Side-chain swaps in a nanobody modelled against RelE

The site considered here on RelE, an mRNA interferase from Pseudomonadota, mixes two kinds of chemistry. Aliphatic and aromatic side chains from strands and helices lie among charged groups and exposed backbone. A binder has to cover the hydrophobic surface while supplying partners for any polar groups it shields from water. Everything said here about binding is drawn from computed structures, and none of it has been measured.

Target sequence: MSYELAFYPSAQREWDKLDNSIKQQFKNVLARRLENPRVPSAALHNMPDCYKIKLRRAGYRLVYHVDDNVIVVSVISVGKRERNAVYDTAQNRLHNDE

Starting nanobody (VHH, 117 residues): QVQLVESGGGLVQAGDSLRLSCAASGRGFNINVMGWFRQAPGKERERVASIRWLDDKTDYADSVKGRFTISRDNAKRTLYLQMNTLKPEDTAVYYCAARELREWLYWGQGTQVTVSS

Co-folded model of the target and the binder:
Amino acid sequence: MSYELAFYPSAQREWDKLDNSIKQQFKNVLARRLENPRVPSAALHNMPDCYKIKLRRAGYRLVYHVDDNVIVVSVISVGKRERNAVYDTAQNRLHNDE
Amino acid sequence: QVQLVESGGGLVQAGDSLRLSCAASGRGFNINVMGWFRQAPGKERERVASIRWLDDKTDYADSVKGRFTISRDNAKRTLYLQMNTLKPEDTAVYYCAARELREWLYWGQGTQVTVSS
């Protein structure tokens, strides 16, 4: 069953700032994740139902949340890896719905 | 709020081609799929074609497969429906629609397509 994709408003703004090549790399992974979004190796154990996508060579990370009730994957944050900023931001936004 | 405005409808003869356009404006978040629907008098509205934002995956009703092509231009925020080999059965009001989180929430006012034999 294919999940639908959503962005938190703040995550949409971060996404809009990405180079097209980075966007395309994330789109390729997201298309696969929407078919089976709960990937154990990508789980964030401090954030229930949340998972990561890492673009290792580019140094970018994306965090998403899985809601099985409405069958939606929501991007919470995306950005370059700098001292766990992407993960901390996602945790704050998940609680504040931002 | 997304506003959708269709254009390009008209009266054509069977076998002709016609291209519909849908201009999108306003603030739209989480629009995952856009599509074209049609409704003939006395019939229920039916999906004709759709395209997914993430990877441009398309889907078509069996009745138009091979004759109609959906496409989009992100820079112009425009959705297209190229309709080839039109038949009288294609006569309907055509609606542009946008889907947000599994619901078709945004609709244009429609454009009439009439195909005479």

Residues are numbered sequentially along each chain, without an antibody numbering scheme. In the starting model, the binder's CDR1 places F29 against target Q12 and N30 against target A6, with N30 also hydrogen bonding to the backbone of target F7. In CDR2, W53 lies on target L5, F7, W15 and K27, and L54 on target K27, L30, A31 and L34. In CDR3, R99 and R102 meet target E4, R102 also reaches target S2 and I71, and L101 rests on target V72. Each candidate carries swaps in the binder and is compared with the reference, the best design up to that point.

1. R99T is expected to reduce affinity sharply. In the reference, this CDR3 arginine lies against target E4 and forms a salt bridge with it. Threonine is short and uncharged, and the candidate has no reliable bound pose. Loss of the charge pair is a likely cause, although no new contacts can be read from so uncertain a model.

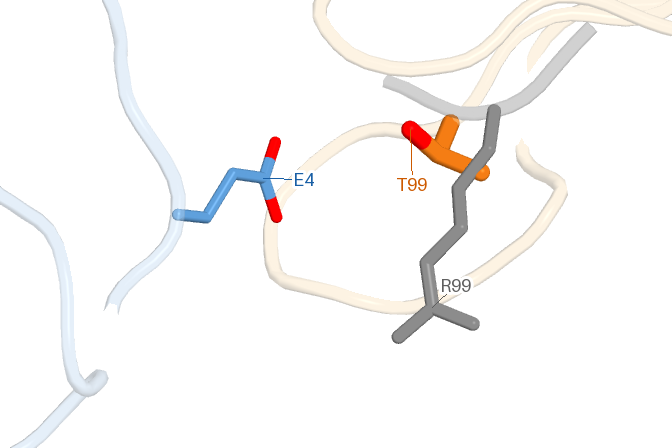
R99T beside target E4, with the old side chain in gray, the new one in orange and the target in blue. These views use one predicted model apiece and draw its polar contacts as dashes; the text follows the consensus of the predictions, so the two can differ.

2. With R52S, computed binding goes down steeply. Binder R52, in CDR2, only grazes target S2 and E35, yet with serine the nanobody can no longer be placed with confidence. Such light contacts do not explain so large an effect. The arginine may support the shape of the loop or offer a favorable charge near target E35.

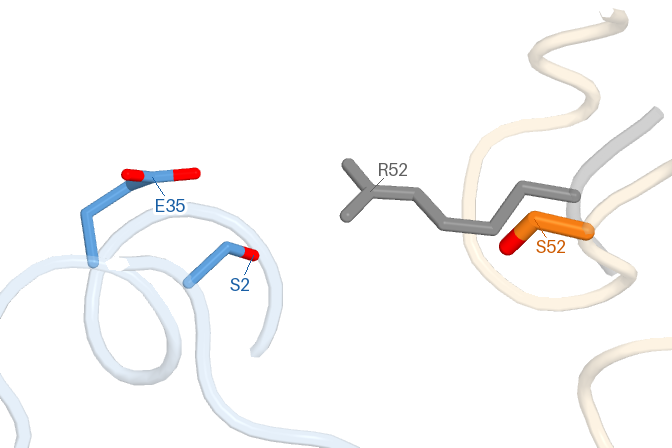
R52S with target S2 and E35.

3. M34F leaves predicted affinity essentially unchanged. Neither methionine nor phenylalanine at this CDR1 position makes lasting contact with the target. Elsewhere, binder L101 loses its contact with target V72 and binder R102 its hydrogen bond to the backbone of target S2, at no evident cost. The swap is not carried forward.

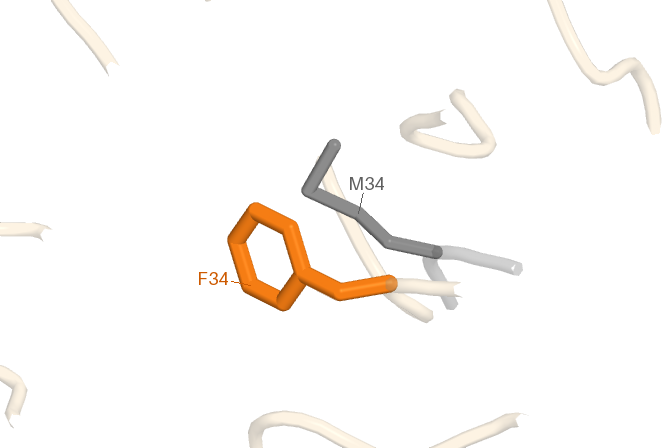
M34F, with no target residue near enough to be drawn.

4. R99M comes out far behind in the prediction. Methionine retains much of arginine's length and could in principle lie against target E4, but it cannot form the salt bridge, and no dependable pose emerges. Taken with the threonine result, this suggests that a long side chain is insufficient without the charged tip.

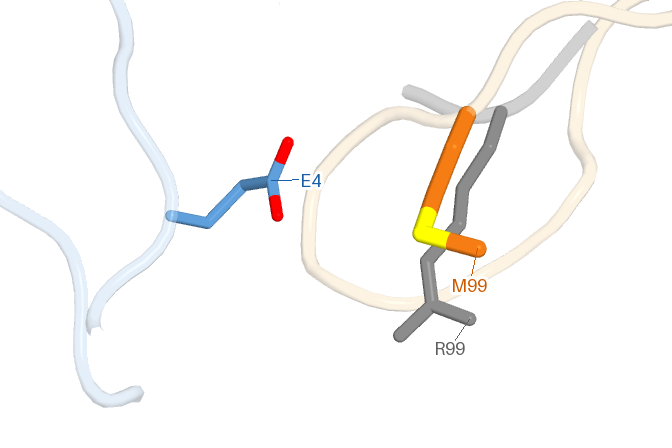
R99M next to target E4.

5. For R99T+R102Q, predicted affinity is much lower. Besides removing the salt bridge to target E4, the pair replaces binder R102, which hydrogen bonds to the backbone of target S2 and I71 and lies against E4 and I71. The binding mode becomes uncertain. Since R99T does this alone, the candidate says little about glutamine at position 102.

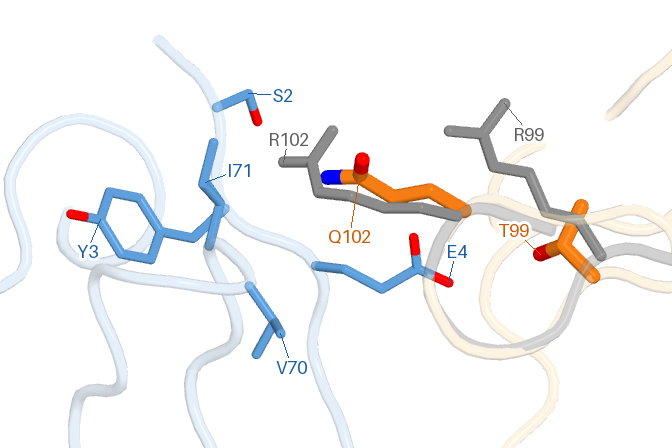
R99T+R102Q with target S2, Y3, E4, V70 and I71.

6. R52F+L54S is expected to reduce affinity greatly. Both swaps fall in CDR2, and together they leave no trustworthy pose. Phenylalanine removes the charge near target S2 and E35, while serine withdraws the leucine from the helical patch of target K27, L30, A31 and L34. Either change could be responsible, and their effects cannot be separated.

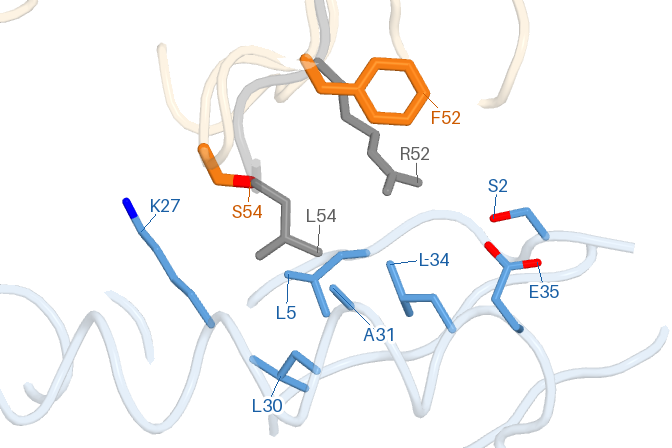
R52F+L54S laid onto the earlier design's pose, with target S2, K27, L30, A31, L34 and E35.

7. Computed binding goes up with N32A. At this CDR1 position, asparagine and alanine both make only glancing contact with target E4 and L5. The new interaction appears nearby, where binder N30 gains a hydrogen bond to target Q12. A small apolar side chain may let the loop settle against the target strand without confining an unpaired amide. This candidate becomes the reference.

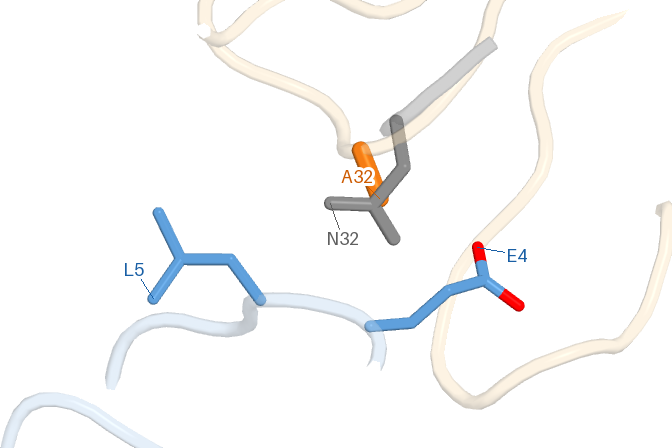
N32A beside target E4 and L5.

8. R52N falls far behind in the prediction. In the current reference, binder R52 hydrogen bonds to target S2, whereas the shorter asparagine makes no persistent target contact. Binder N30 also shifts, exchanging its hydrogen bond to target Q12 for one to target D16 while still resting against Q12. Serine and asparagine are both polar, so their shared outcome suggests that arginine's reach or charge matters here.

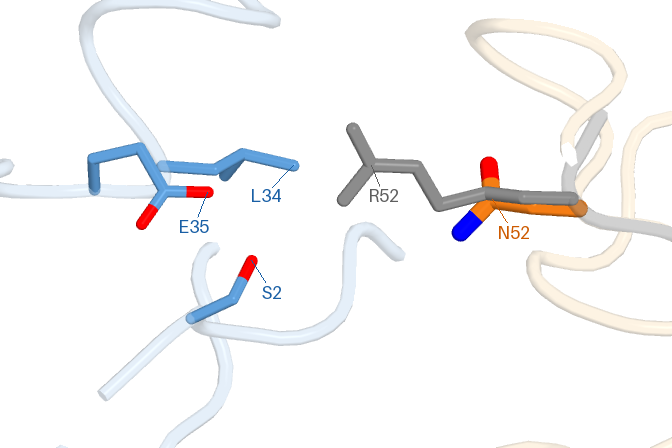
R52N with target S2, L34 and E35.

9. Predicted affinity is higher with N30M. The CDR1 asparagine touches target F7 and hydrogen bonds to target Q12. Methionine gives up that bond but spreads across F7, Q12 and W15 of the target, and binder A32 now sits against target E4. A flexible hydrophobic side chain plausibly suits the aromatic rings better than an amide does. N30M joins N32A in the reference.

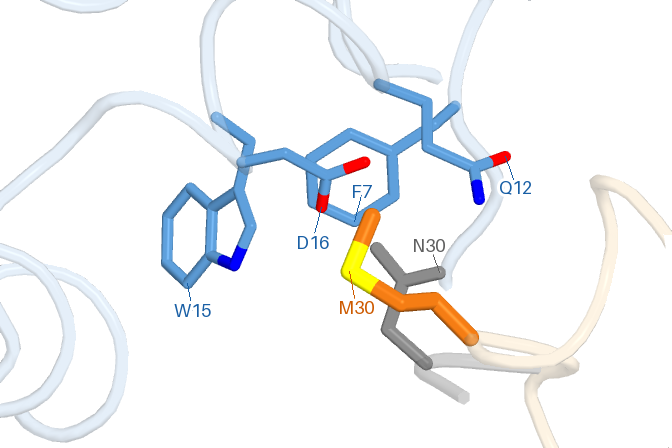
N30M among target F7, Q12, W15 and D16.

10. F29L+R102H comes out about level in the prediction. In CDR1, F29 has no stable target contact in the reference, and leucine just brushes target Q12. In CDR3, histidine loses arginine's contacts with target S2 and V72 but keeps those with E4 and I71, adding hydrogen bonds to E4 and the backbone of target V70. Binder R99 no longer lies closely against E4. Gains and losses may cancel, and neither swap is retained from this candidate.

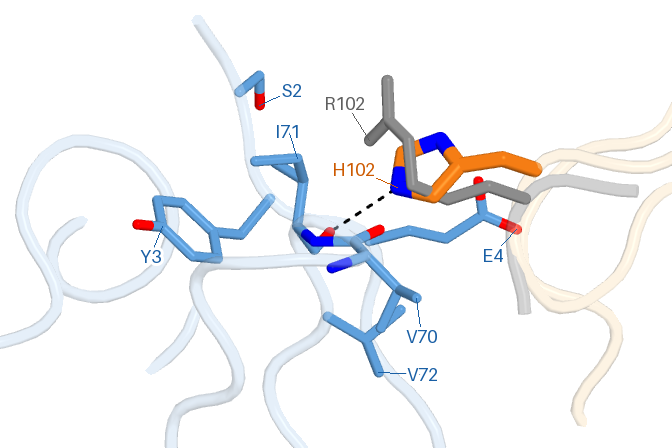
R102H with target S2, Y3, E4, V70, I71 and V72.

11. With L101F+R102N, computed binding goes down. Phenylalanine rests on target V72, as leucine does. Asparagine keeps the backbone hydrogen bonds with target E4 and I71 and adds one to V70, but it loses the bond to S2 and the close fit against I71 and V72. The shorter side chain may cover too little hydrophobic surface, although the bulkier ring at binder position 101 could also contribute.

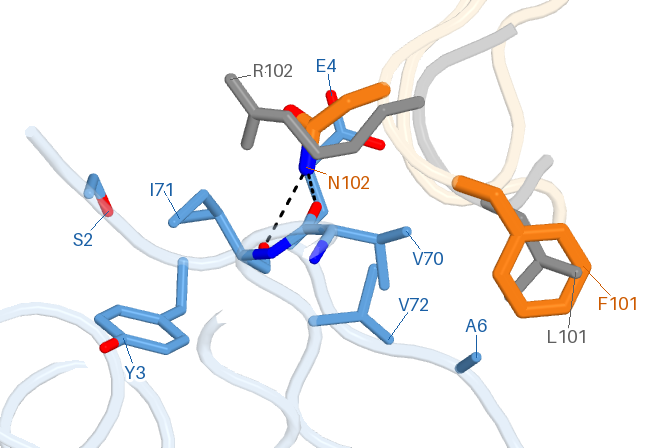
L101F+R102N with target S2, E4, A6, V70, I71 and V72.

12. G28M+R102K is expected to reduce affinity. Binder G28 lightly touches target Q12, and methionine finds no consistent contact. Lysine preserves the charge at position 102 and the hydrogen bonds to target S2 and E4, but loses the bond to the I71 backbone and the contact with V72. Binder L101 gains a backbone hydrogen bond to target E4, while binder M30 slips off target Q12. Lysine may bridge backbone groups less well than arginine, but the paired swaps leave the cause open.

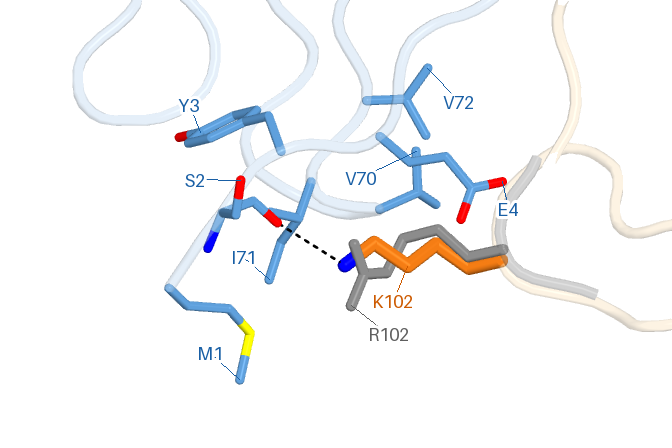
R102K with target M1, S2, Y3, E4, V70, I71 and V72.

13. G28K+F29L comes out ahead in the prediction. Lysine, like glycine, only skims target Q12, but leucine now sits firmly against that residue. Binder M30 moves its side chain from target Q12 and W15 to L5 and A6, stays on F7, and gains a hydrogen bond from its backbone to Q12. The benefit appears to come from a reseating of CDR1, which cannot be assigned to either swap alone. Both enter the reference.

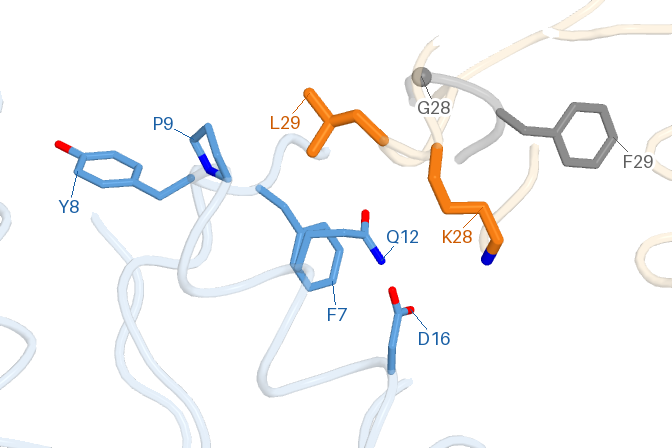
G28K+F29L, with the old binder laid onto the new pose, near target F7, Y8, P9, Q12 and D16.

14. Predicted affinity is far lower with M30D. Methionine's contacts with target L5, A6 and F7 disappear, as does the backbone hydrogen bond to Q12, and the aspartate lies near the like charge of target D16. Binder I31 picks up target F7, but binder L29, A32 and W53 lose their contacts with target Q12, E4 and L5, respectively. A short, charged side chain seems poorly suited to this hydrophobic surface, and repulsion may add to the cost.

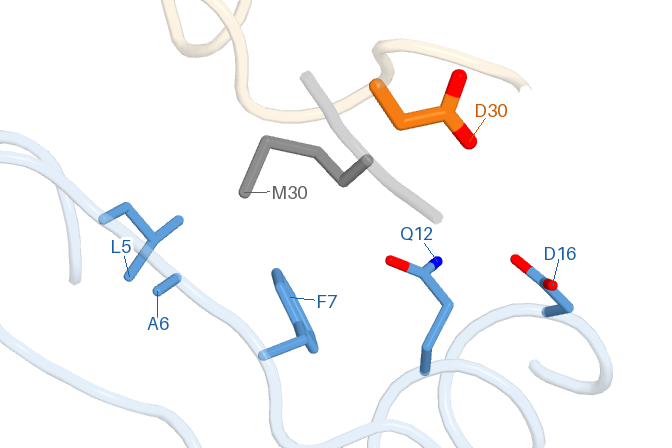
M30D with target L5, A6, F7, Q12 and D16.

15. L54R sends computed binding down sharply. The CDR2 leucine fits against target K27, L30, A31 and L34, and with arginine no convincing pose is found. A large cation is probably a poor match for an apolar patch bordered by a lysine. This swap, made alone, supports a role for L54 that the earlier R52F+L54S pair could not establish.

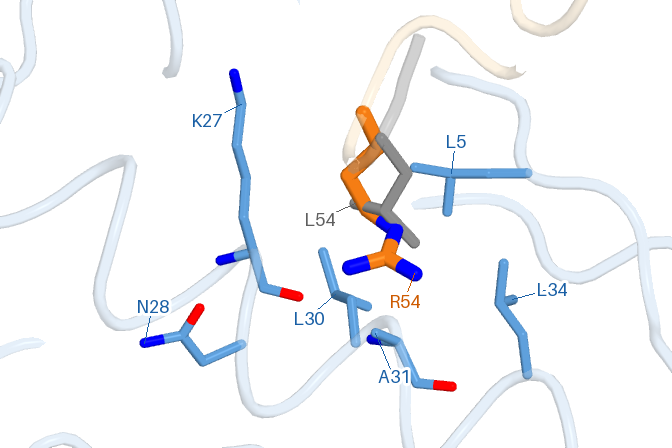
L54R laid onto the earlier design's pose, with target L5, K27, N28, L30, A31 and L34.

16. R99G is expected to reduce affinity severely, even with the remodelled CDR1. Glycine removes the entire side chain that pairs with target E4, and the placement of the nanobody is again unresolved. Added loop flexibility may play a part, but the feature shared with threonine and methionine is the loss of the salt bridge.

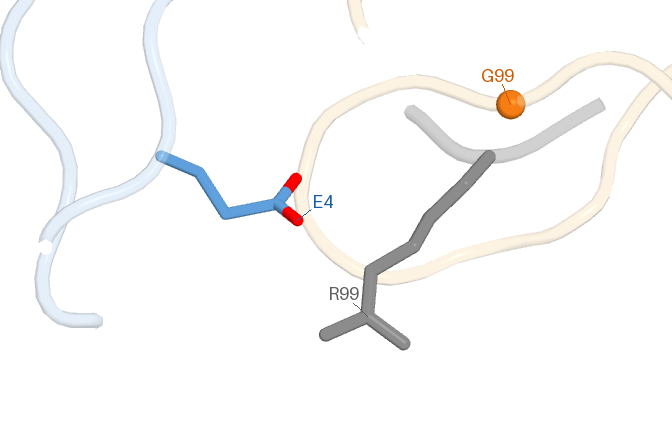
R99G near target E4.

17. K28G+M30D comes out far behind in the prediction. The restored glycine grazes target Q12, as lysine does. Aspartate also makes only faint contact with Q12, losing methionine's hold on target L5, A6 and F7, and binder L29 and A32 come away from target Q12 and E4. M30D alone is enough for a loss of this kind. No close approach to target D16 appears here, which points to the missing hydrophobic contact as the common cause.

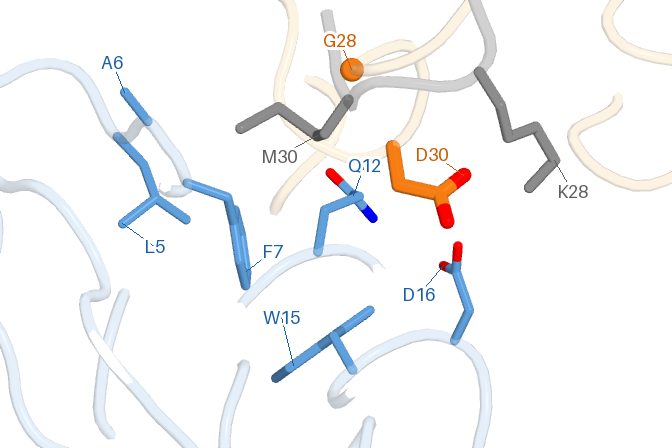
K28G+M30D with target L5, A6, F7, Q12, W15 and D16.

The best design overall is candidate 13, which carries G28K+F29L+N30M+N32A, all in CDR1. Its predicted affinity is much higher than that of the starting nanobody, and its interface is modelled with confidence.

Final sequence: QVQLVESGGGLVQAGDSLRLSCAASGRKLMIAVMGWFRQAPGKERERVASIRWLDDKTDYADSVKGRFTISRDNAKRTLYLQMNTLKPEDTAVYYCAARELREWLYWGQGTQVTVSS

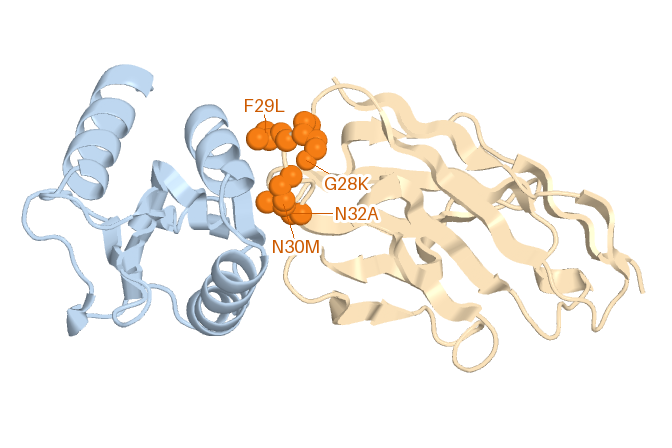
The whole final complex, with the target in pale blue, the binder in pale orange and the side chains that differ from the start as orange spheres.

Against this target, the predictions favor a hydrophobic core with arginines at its polar edge. In the binder, the core consists of a flexible apolar residue at position 30 on target L5, A6 and F7, leucine at 54 on the helix from target K27 to L34, and tryptophan at 53 between them. W53 is never varied, so its role is inferred from contacts alone. A small alanine at 32 is favored, as is the combination of K28 and L29 beside target Q12.

At the edge, the predictions favor binder R99 paired with target E4, and R52 near target S2 and E35 despite its sparse contacts. Binder position 102 appears to suit a side chain that both hydrogen bonds to the target backbone and covers target I71, with L101 alongside on target V72. Arginine serves there and histidine may too, though its replacements appear only in paired swaps. The changes to avoid, on these predictions, are removing the arginine at 52 or 99 and placing a charge on the hydrophobic core, as aspartate at 30 and arginine at 54 do.